Shaping a minibinder for a matrixin family metalloprotease

How can one small protein complement a surface that mixes charged side chains, bulky nonpolar groups and exposed backbone? This site poses that problem, with lysine and arginine, acidic residues, tryptophans and histidines all within a binder's reach. Covering nonpolar surface generally helps binding, but a polar group that loses its water needs a new partner.

The target is a matrixin family metalloprotease from the Terrabacteria group, possibly a single domain of the full protein: MKMAAASVSAMAFGISFMGSAPASAHFLGNDSVDDREIRWEDETRYDDARKHAINAWDNSSLNRINIAPDAWNTVADLEWRDSNRTDVTWDGLWKPRSGADAIYLNVRYLKDYGKTKRRGVATHELGHALGLAHSYRGQIMVNNTPDRGSLTTPQSHDKADYHSLWG

The starting design, a 74-residue minibinder, is: MSERLKEIVDEGTDLFMKGASDEEIKKFYEQMAKEYPENAKFLKKLANAKDAYEMMRILQEAGFMNVDWYLLKQ

Backbone model:
Amino acid sequence: MKMAAASVSAMAFGISFMGSAPASAHFLGNDSVDDREIRWEDETRYDDARKHAINAWDNSSLNRINIAPDAWNTVADLEWRDSNRTDVTWDGLWKPRSGADAIYLNVRYLKDYGKTKRRGVATHELGHALGLAHSYRGQIMVNNTPDRGSLTTPQSHDKADYHSLWG
Amino acid sequence: MSERLKEIVDEGTDLFMKGASDEEIKKFYEQMAKEYPENAKFLKKLANAKDAYEMMRILQEAGFMNVDWYLLKQ
């Protein structure tokens, strides 16, 4: 008896691979969503970018999470904030916190951006608040601003990730 | 990650975003490392970061924030 029997078992076992996922789904494992809502407060000067980002993630085709301003009788899930750090190389970030989570927009960079680029940053950070991790070029969740280019809205993979998380 | 460590990072991040210097941030995390020995190894790593960029990379890798880097460099 040759090694063929052992090889066949090893080949069948080695070929079948179900636990390796992930290039197709890009989830952060955390989010600002509470009961299918993100209730936000505004502390950013970049109102256009904020409004654009909200519409980009809450519309007729992306309608599983209500992204609405905080009401008098609710606790905010998310704050839009500015920072002005000149000693770093980020233009936006999302941070979970004990209270409301935060999106920070860095004035150091955004002050020099046009409207389109500001919108791209804000839309990307709201994607993190919805639980999306970084993904591919061609998507709003690409991992750096230069590769995002002029994109300001979720693309096909971004939407697929959204629907995988939220229905 | 403990709830207390999360609160410490929140406070350190608030200081940072309000404009604290590298030295102020270092002292904050050094003091927190003394107060909270369970978290001291990580807090000392933050205190010993060579600059704000490295500190934020450490925080991102540990899951405390998600940064959109304009330029990935160091």
């Amino acid at each position: 008896m040759k090694m063929a029997a052992a090889s066949v078992s090893a080949m069948a076992f080695g070929i079948s691979f179900m636990g390796s996922a992930p290039a197709s789904a890009h989830f952060l494992g955390n989010d600002s969503v509470d009961d299918r809502e993100i209730r936000w407060e505004d502390e950013t000067r970049y109102d256009d970018a904020r409004k654009h980002a909200i519409n980009a993630w809450d519309n007729s085709s992306l309608n599983r999470i209500n992204i609405a301003p905080d009401a008098w009788n609710t606790v905010a899930d998310l704050e839009w904030r500015d920072s002005n750090r000149t000693d770093v190389t980020w233009d936006g970030l999302w941070k979970p916190r004990s209270g409301a989570d935060a999106i920070y927009l860095n004035v150091r960079y955004l002050k020099d951006y046009g409207k389109t680029k500001r919108r791209g940053v804000a839309t990307h950070e709201l994607g993190h608040a919805l639980g999306l991790a970084h993904s591919y070029r061609g998507q709003i969740m690409v991992n750096n601003t230069p590769d995002r280019g002029s994109l300001t809205t979720p693309q096909s993979h971004d939407k697929a990730d959204y629907h995988s998380l939220w229905g | 990650m403990s709830e207390r460590l999360k609160e410490i990072v929140d406070e350190g991040t608030d200081l940072f975003m309000k404009g604290a210097s590298d030295e102020e941030i270092k002292k904050f995390y050094e003091q927190m490392a003394k107060e909270y020995p369970e978290n001291a190894k990580f807090l000392k790593k933050l205190a010993n970061a060579k600059d704000a960029y490295e500190m934020m990379r450490i925080l991102q890798e540990a899951g405390f924030m998600n940064v959109d880097w304009y330029l990935l460099k160091q």

Every structure and binding effect described here is inferred by computation, and none is measured. Each mutant is made from the running best and compared with it.

1. Q: Binder M56, in helix 4, rests against target W90. What does M56→I do? A: The predicted effect is negative, so methionine stays. The mutant cannot be placed reliably on the target, which leaves its contacts unknown. In this starting context, a shorter, branched side chain may fit the tryptophan less easily than flexible methionine.

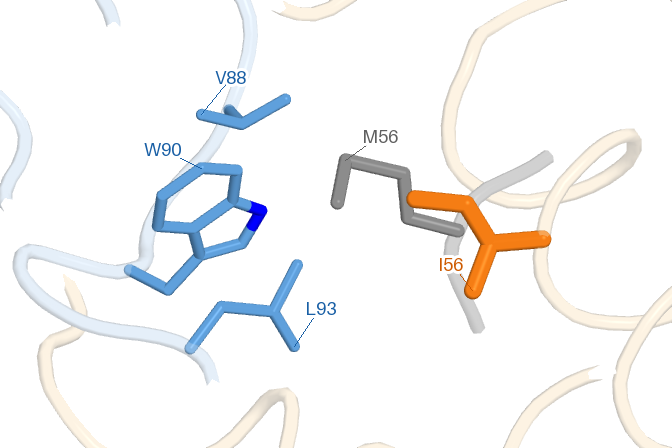
Binder M56→I is shown with the old side chain in gray, the new one in orange, and target V88, W90 and L93 in blue. Only one of the repeated predictions is pictured each time, with dashes for its possible hydrogen bonds; a bond that most other predictions lack is treated as absent in the text.

2. Q: How does M56→Y fare, offering target W90 an aromatic neighbor in place of the same binder methionine? A: It scores below the running best and is dropped. No dependable binding geometry emerges, so it is only a guess that the rigid ring is hard to accommodate.

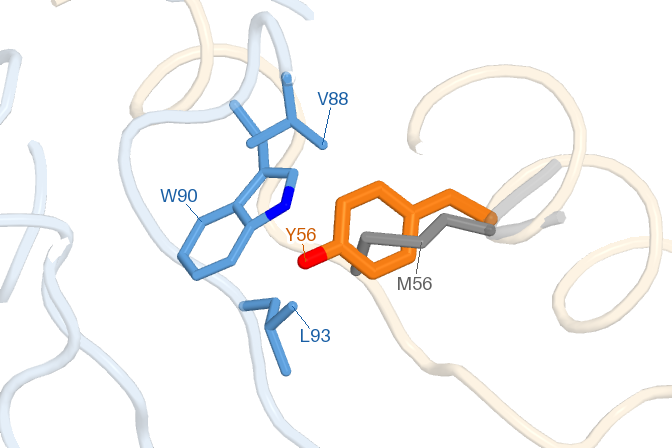
Binder M56→Y is overlaid on the earlier design's pose, beside target V88, W90 and L93.

3. Q: Binder F16, in helix 1, lies against target R85 and hydrogen-bonds to it through its own backbone. What follows from F16→N? A: The prediction is essentially unchanged, and F16 stays. Asparagine keeps these contacts and adds a side-chain hydrogen bond to R85. Elsewhere, binder D22 gains a salt bridge to R85, binder W69 a backbone hydrogen bond with target T145, and binder Y70 contact with target W90. These gains may merely offset the loss of the ring.

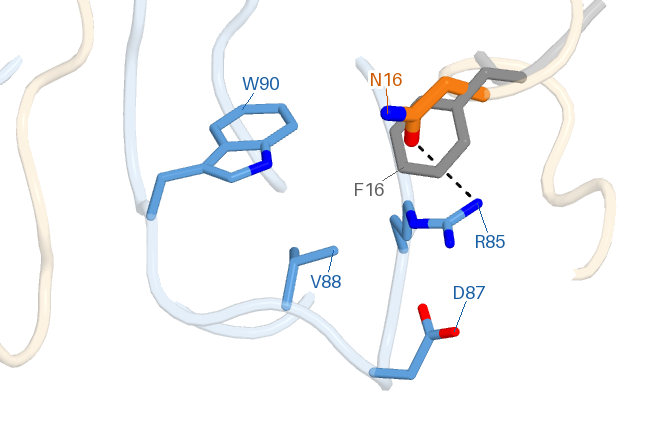
Binder F16→N appears with target R85, D87, V88 and W90.

4. Q: Binder D10, in helix 1, forms a salt bridge with target K95, touches R97 and hydrogen-bonds to the backbone and side chain of S98. What happens with D10→P? A: The change is strongly disfavored by the calculation and is discarded. The mutant's placement is uncertain. Proline removes the negative charge and lacks the amide hydrogen that a helix uses, so it probably harms both the polar contacts and the helix presenting them.

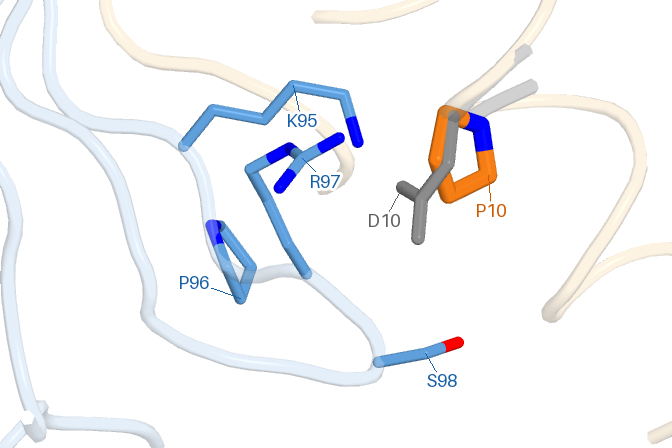
Binder D10→P is overlaid on the earlier design's pose, near target K95, P96, R97 and S98.

5. Q: A turn further along helix 1, binder T13 touches target K95. What is the effect of T13→W? A: The mutant scores below the running best, so threonine remains. The modelled complex is too uncertain to supply contacts. Tryptophan can lie along a lysine side chain, but it may be too large for this space.

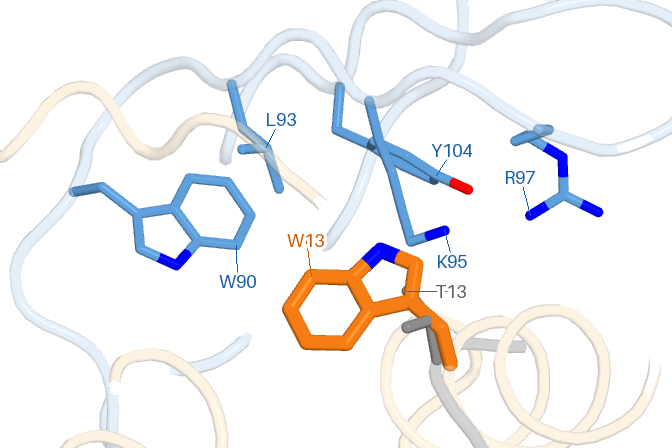
Binder T13→W is drawn with target W90, L93, K95, R97 and Y104.

6. Q: Binder M17, also in helix 1, nestles among target S83, W90 and Y104. How does M17→Q compare? A: Its predicted effect is negative, and it is not kept. The calculation settles on no trustworthy arrangement. Glutamine has about the reach of methionine, which suggests that its polar amide is a poorer match for these aromatic neighbors.

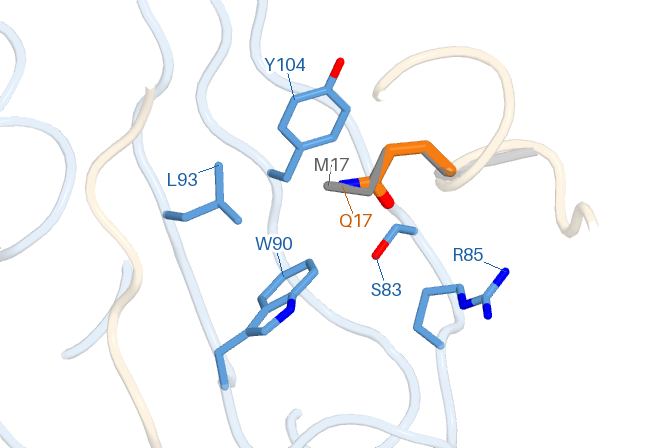
Binder M17→Q is overlaid on the earlier design's pose, among target S83, R85, W90, L93 and Y104.

7. Q: Binder A52, in helix 4, only grazes target D87 and V88. What does A52→S bring? A: The mutant scores level with the running best, and alanine stays. Serine makes the same glancing approach, so its hydroxyl probably has little to engage at this edge of the interface.

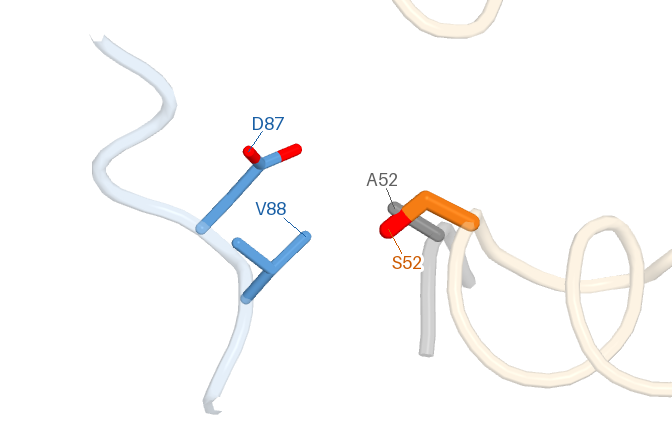
Binder A52→S is shown beside target D87 and V88.

8. Q: W69, in the binder's strand, leans on target W90. What comes of W69→Y? A: The predicted effect is neutral, so the starting design remains the running best. Tyrosine touches target T89 instead, while binder L72 gains contact with target N144. The result looks like an even exchange of packing.

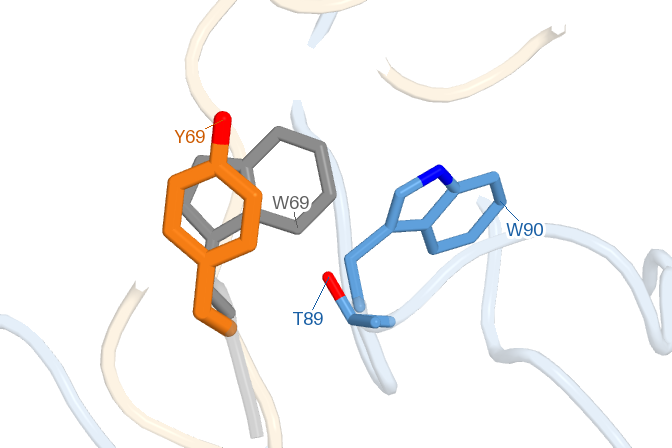
Binder W69→Y appears with target T89 and W90.

9. Q: Binder N66, in the same strand, touches target L28 and W94 and pairs its backbone with that of W94. How does N66→H fare? A: It is strongly favored by the calculation and becomes the running best. Histidine preserves these contacts and also reaches target H128. Elsewhere, binder K6 gains a hydrogen bond to the backbone of target R97, and binder M56 meets target V88. The flat ring plausibly fills the space between W94 and H128 without disturbing the backbone pairing.

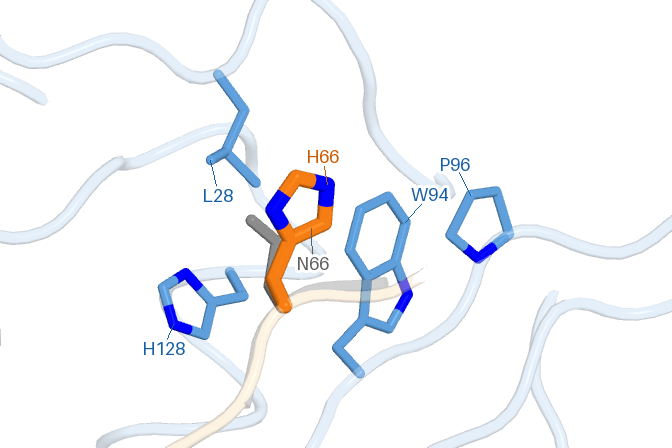
Binder N66→H is drawn with target L28, W94, P96 and H128.

10. Q: With H66 carried forward, binder Y53 in helix 4 sits against target V88. What does Y53→N do? A: The mutant scores far above the running best and replaces it. Asparagine still touches V88, and now also meets target T89, hydrogen-bonding to its backbone and side chain. Binder W69 gains contact with T89 and binder Y70 with target Y109, while binder M56 leaves V88. A short amide seems to suit this loop by pairing with polar groups that tyrosine does not engage.

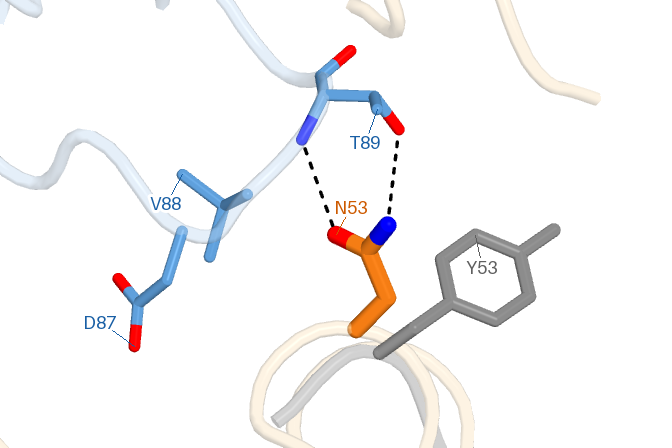
Binder Y53→N is shown with target D87, V88 and T89.

11. Q: In the binder carrying H66 and N53, M56 still rests against target W90. What does M56→I do in this setting? A: It makes no appreciable predicted difference, and methionine is retained. Isoleucine also touches W90. Binder M17 reaches target L93, the backbone of binder V67 hydrogen-bonds to target H134, and binder D68 bonds to the backbone of target N144. Binder Y70 loses target T145 and P146. The strengthened modelled interface may absorb a change that the starting design cannot.

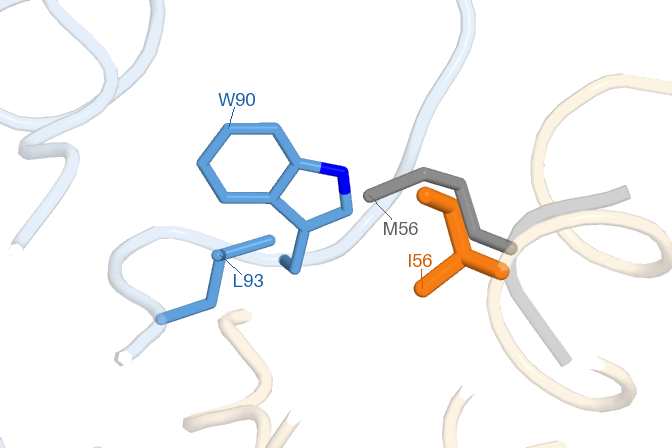
Binder M56→I appears beside target W90 and L93.

12. Q: Binder F16 still contacts target R85 through packing and a backbone hydrogen bond. What is the effect of F16→E? A: The change is disfavored by the calculation and left behind. Glutamate forms a salt bridge with R85, but the backbones of binder residues 16 and A20 lose their bonds to that arginine. Binder E3 also loses its hydrogen bond to target S98, and binder D14 its salt bridge to target R81. These losses apparently outweigh both the new charge pair and new hydrogen bonds from the binder's strand to target H134, N143 and N144.

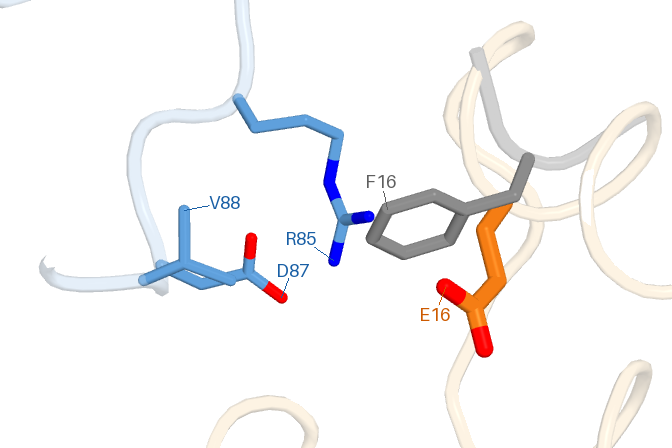
Binder F16→E is drawn with target R85, D87 and V88.

13. Q: Binder D68, in the strand, pairs its backbone with target D91 and G92, touches H124, hydrogen-bonds to T145 and forms a salt bridge with R148. It also lies near the negative charges of target D91 and E125. What follows from D68→R? A: The predicted effect is strongly negative, so aspartate stays. Arginine keeps only the H124 contact and brings positive charge close to R148. Binder M65 loses target L93, and binder Y70 loses target T145 and P146. The longer, oppositely charged side chain probably dismantles a polar network worth more than any relief from the nearby acids.

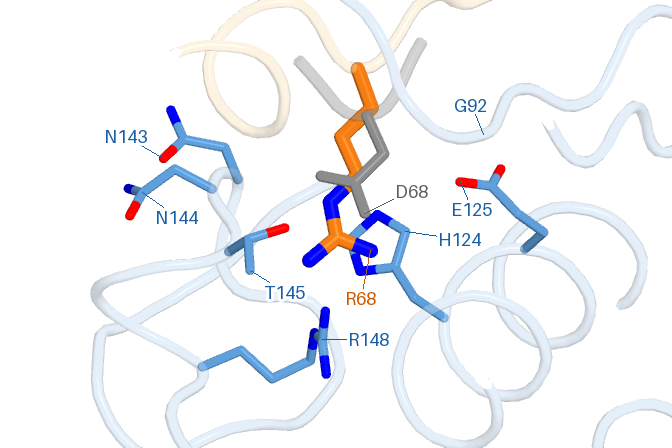
Binder D68→R is shown among target G92, H124, E125, N143, N144, T145 and R148.

14. Q: How does F16→W fare, enlarging the binder ring that lies against target R85? A: It scores below the running best and is set aside. Tryptophan keeps the R85 contacts and adds target V88 and W90, while binder Y70 loses target T145 and P146. The contacts do not readily explain the result, since mutant 11 shows the same Y70 loss at no net cost.

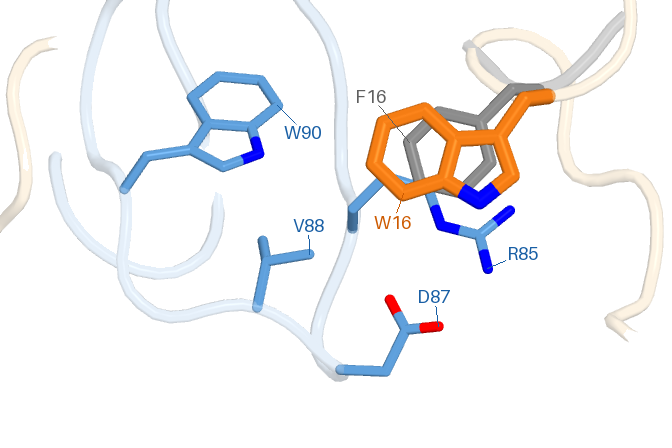
Binder F16→W appears with target R85, D87, V88 and W90.

15. Q: Binder M17 now touches target W90 and Y104. What happens when M17→Y sets a ring among these aromatics? A: The mutant scores far below the running best, and methionine remains. Tyrosine keeps Y104 but loses W90. Binder M65 also parts from target L93, and binder Y70 from target T145 and P146. Taken with the glutamine result, this suggests a pocket suited to a side chain that is both flexible and nonpolar.

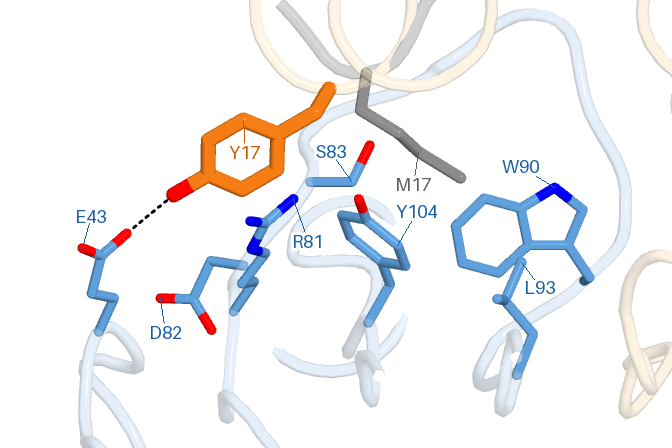
Binder M17→Y is drawn with target E43, R81, D82, S83, W90, L93 and Y104.

16. Q: Binder Y70, in the loop after the strand, pairs its backbone with target T89 and touches D91, Y109, T145 and P146. What does Y70→G do? A: The predicted effect is positive, making this mutant the running best. Glycine keeps only the backbone pairing. Binder M17 gains target L93, and binder V67 and D68 gain hydrogen bonds to target H134 and N144 respectively, while binder D10 loses its bond to the side chain of target S98. Less bulk and a freer backbone may let the strand settle, although the same gains accompany a neutral result in mutant 11 and cannot be the whole explanation.

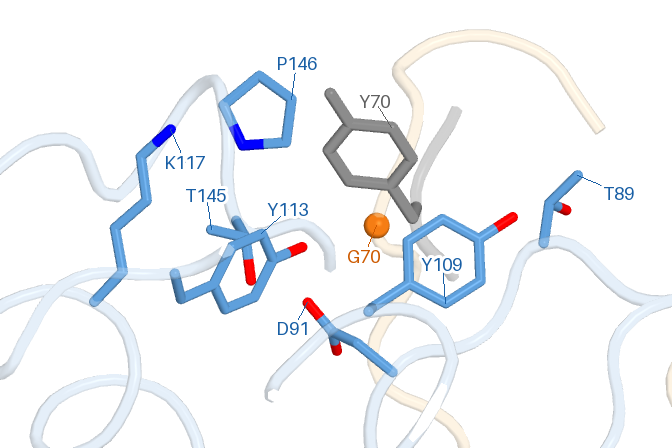
Binder Y70→G is shown with target T89, D91, Y109, Y113, K117, T145 and P146.

The overall best design carries N66→H, Y53→N and Y70→G. It scores far above the start, and its interface is predicted with confidence. Its sequence is: MSERLKEIVDEGTDLFMKGASDEEIKKFYEQMAKEYPENAKFLKKLANAKDANEMMRILQEAGFMHVDWGLLKQ

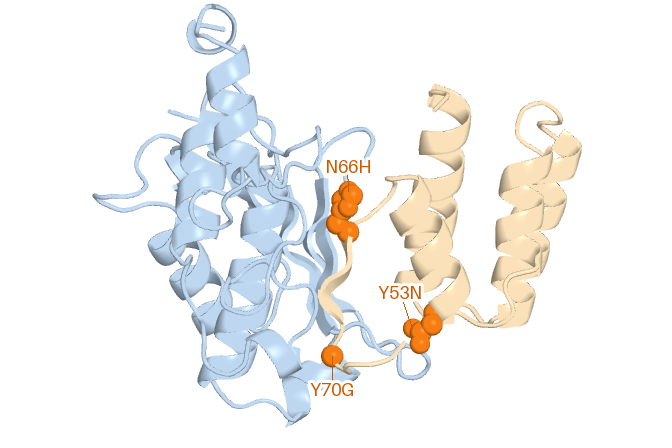
The whole final complex shows the target in pale blue and the binder in pale orange, with side chains that differ from the start as orange spheres.

The predictions favor a binder whose strand and following loop pair with the target's backbone. Along this stretch, they favor histidine at binder position 66 beside target W94 and H128, aspartate at 68 facing target T145 and R148, and glycine over tyrosine at 70. Either tryptophan or tyrosine serves at 69.

On the binder's helices, they favor asparagine at 53 to hydrogen-bond with target T89, and methionine at 17 and 56 against target W90, with isoleucine tolerated at 56 only in the later context. Binder D10 and D14 supply acids for target K95, R81 and R97, while phenylalanine or asparagine at binder position 16 suits target R85.

The calculations disfavor binders with proline at 10, tryptophan at 13, glutamate or tryptophan at 16, glutamine or tyrosine at 17, tyrosine at 56, or arginine at 68. A larger ring or an extra salt bridge does not by itself improve predicted binding, so weigh each addition against the backbone pairing and packing it may displace.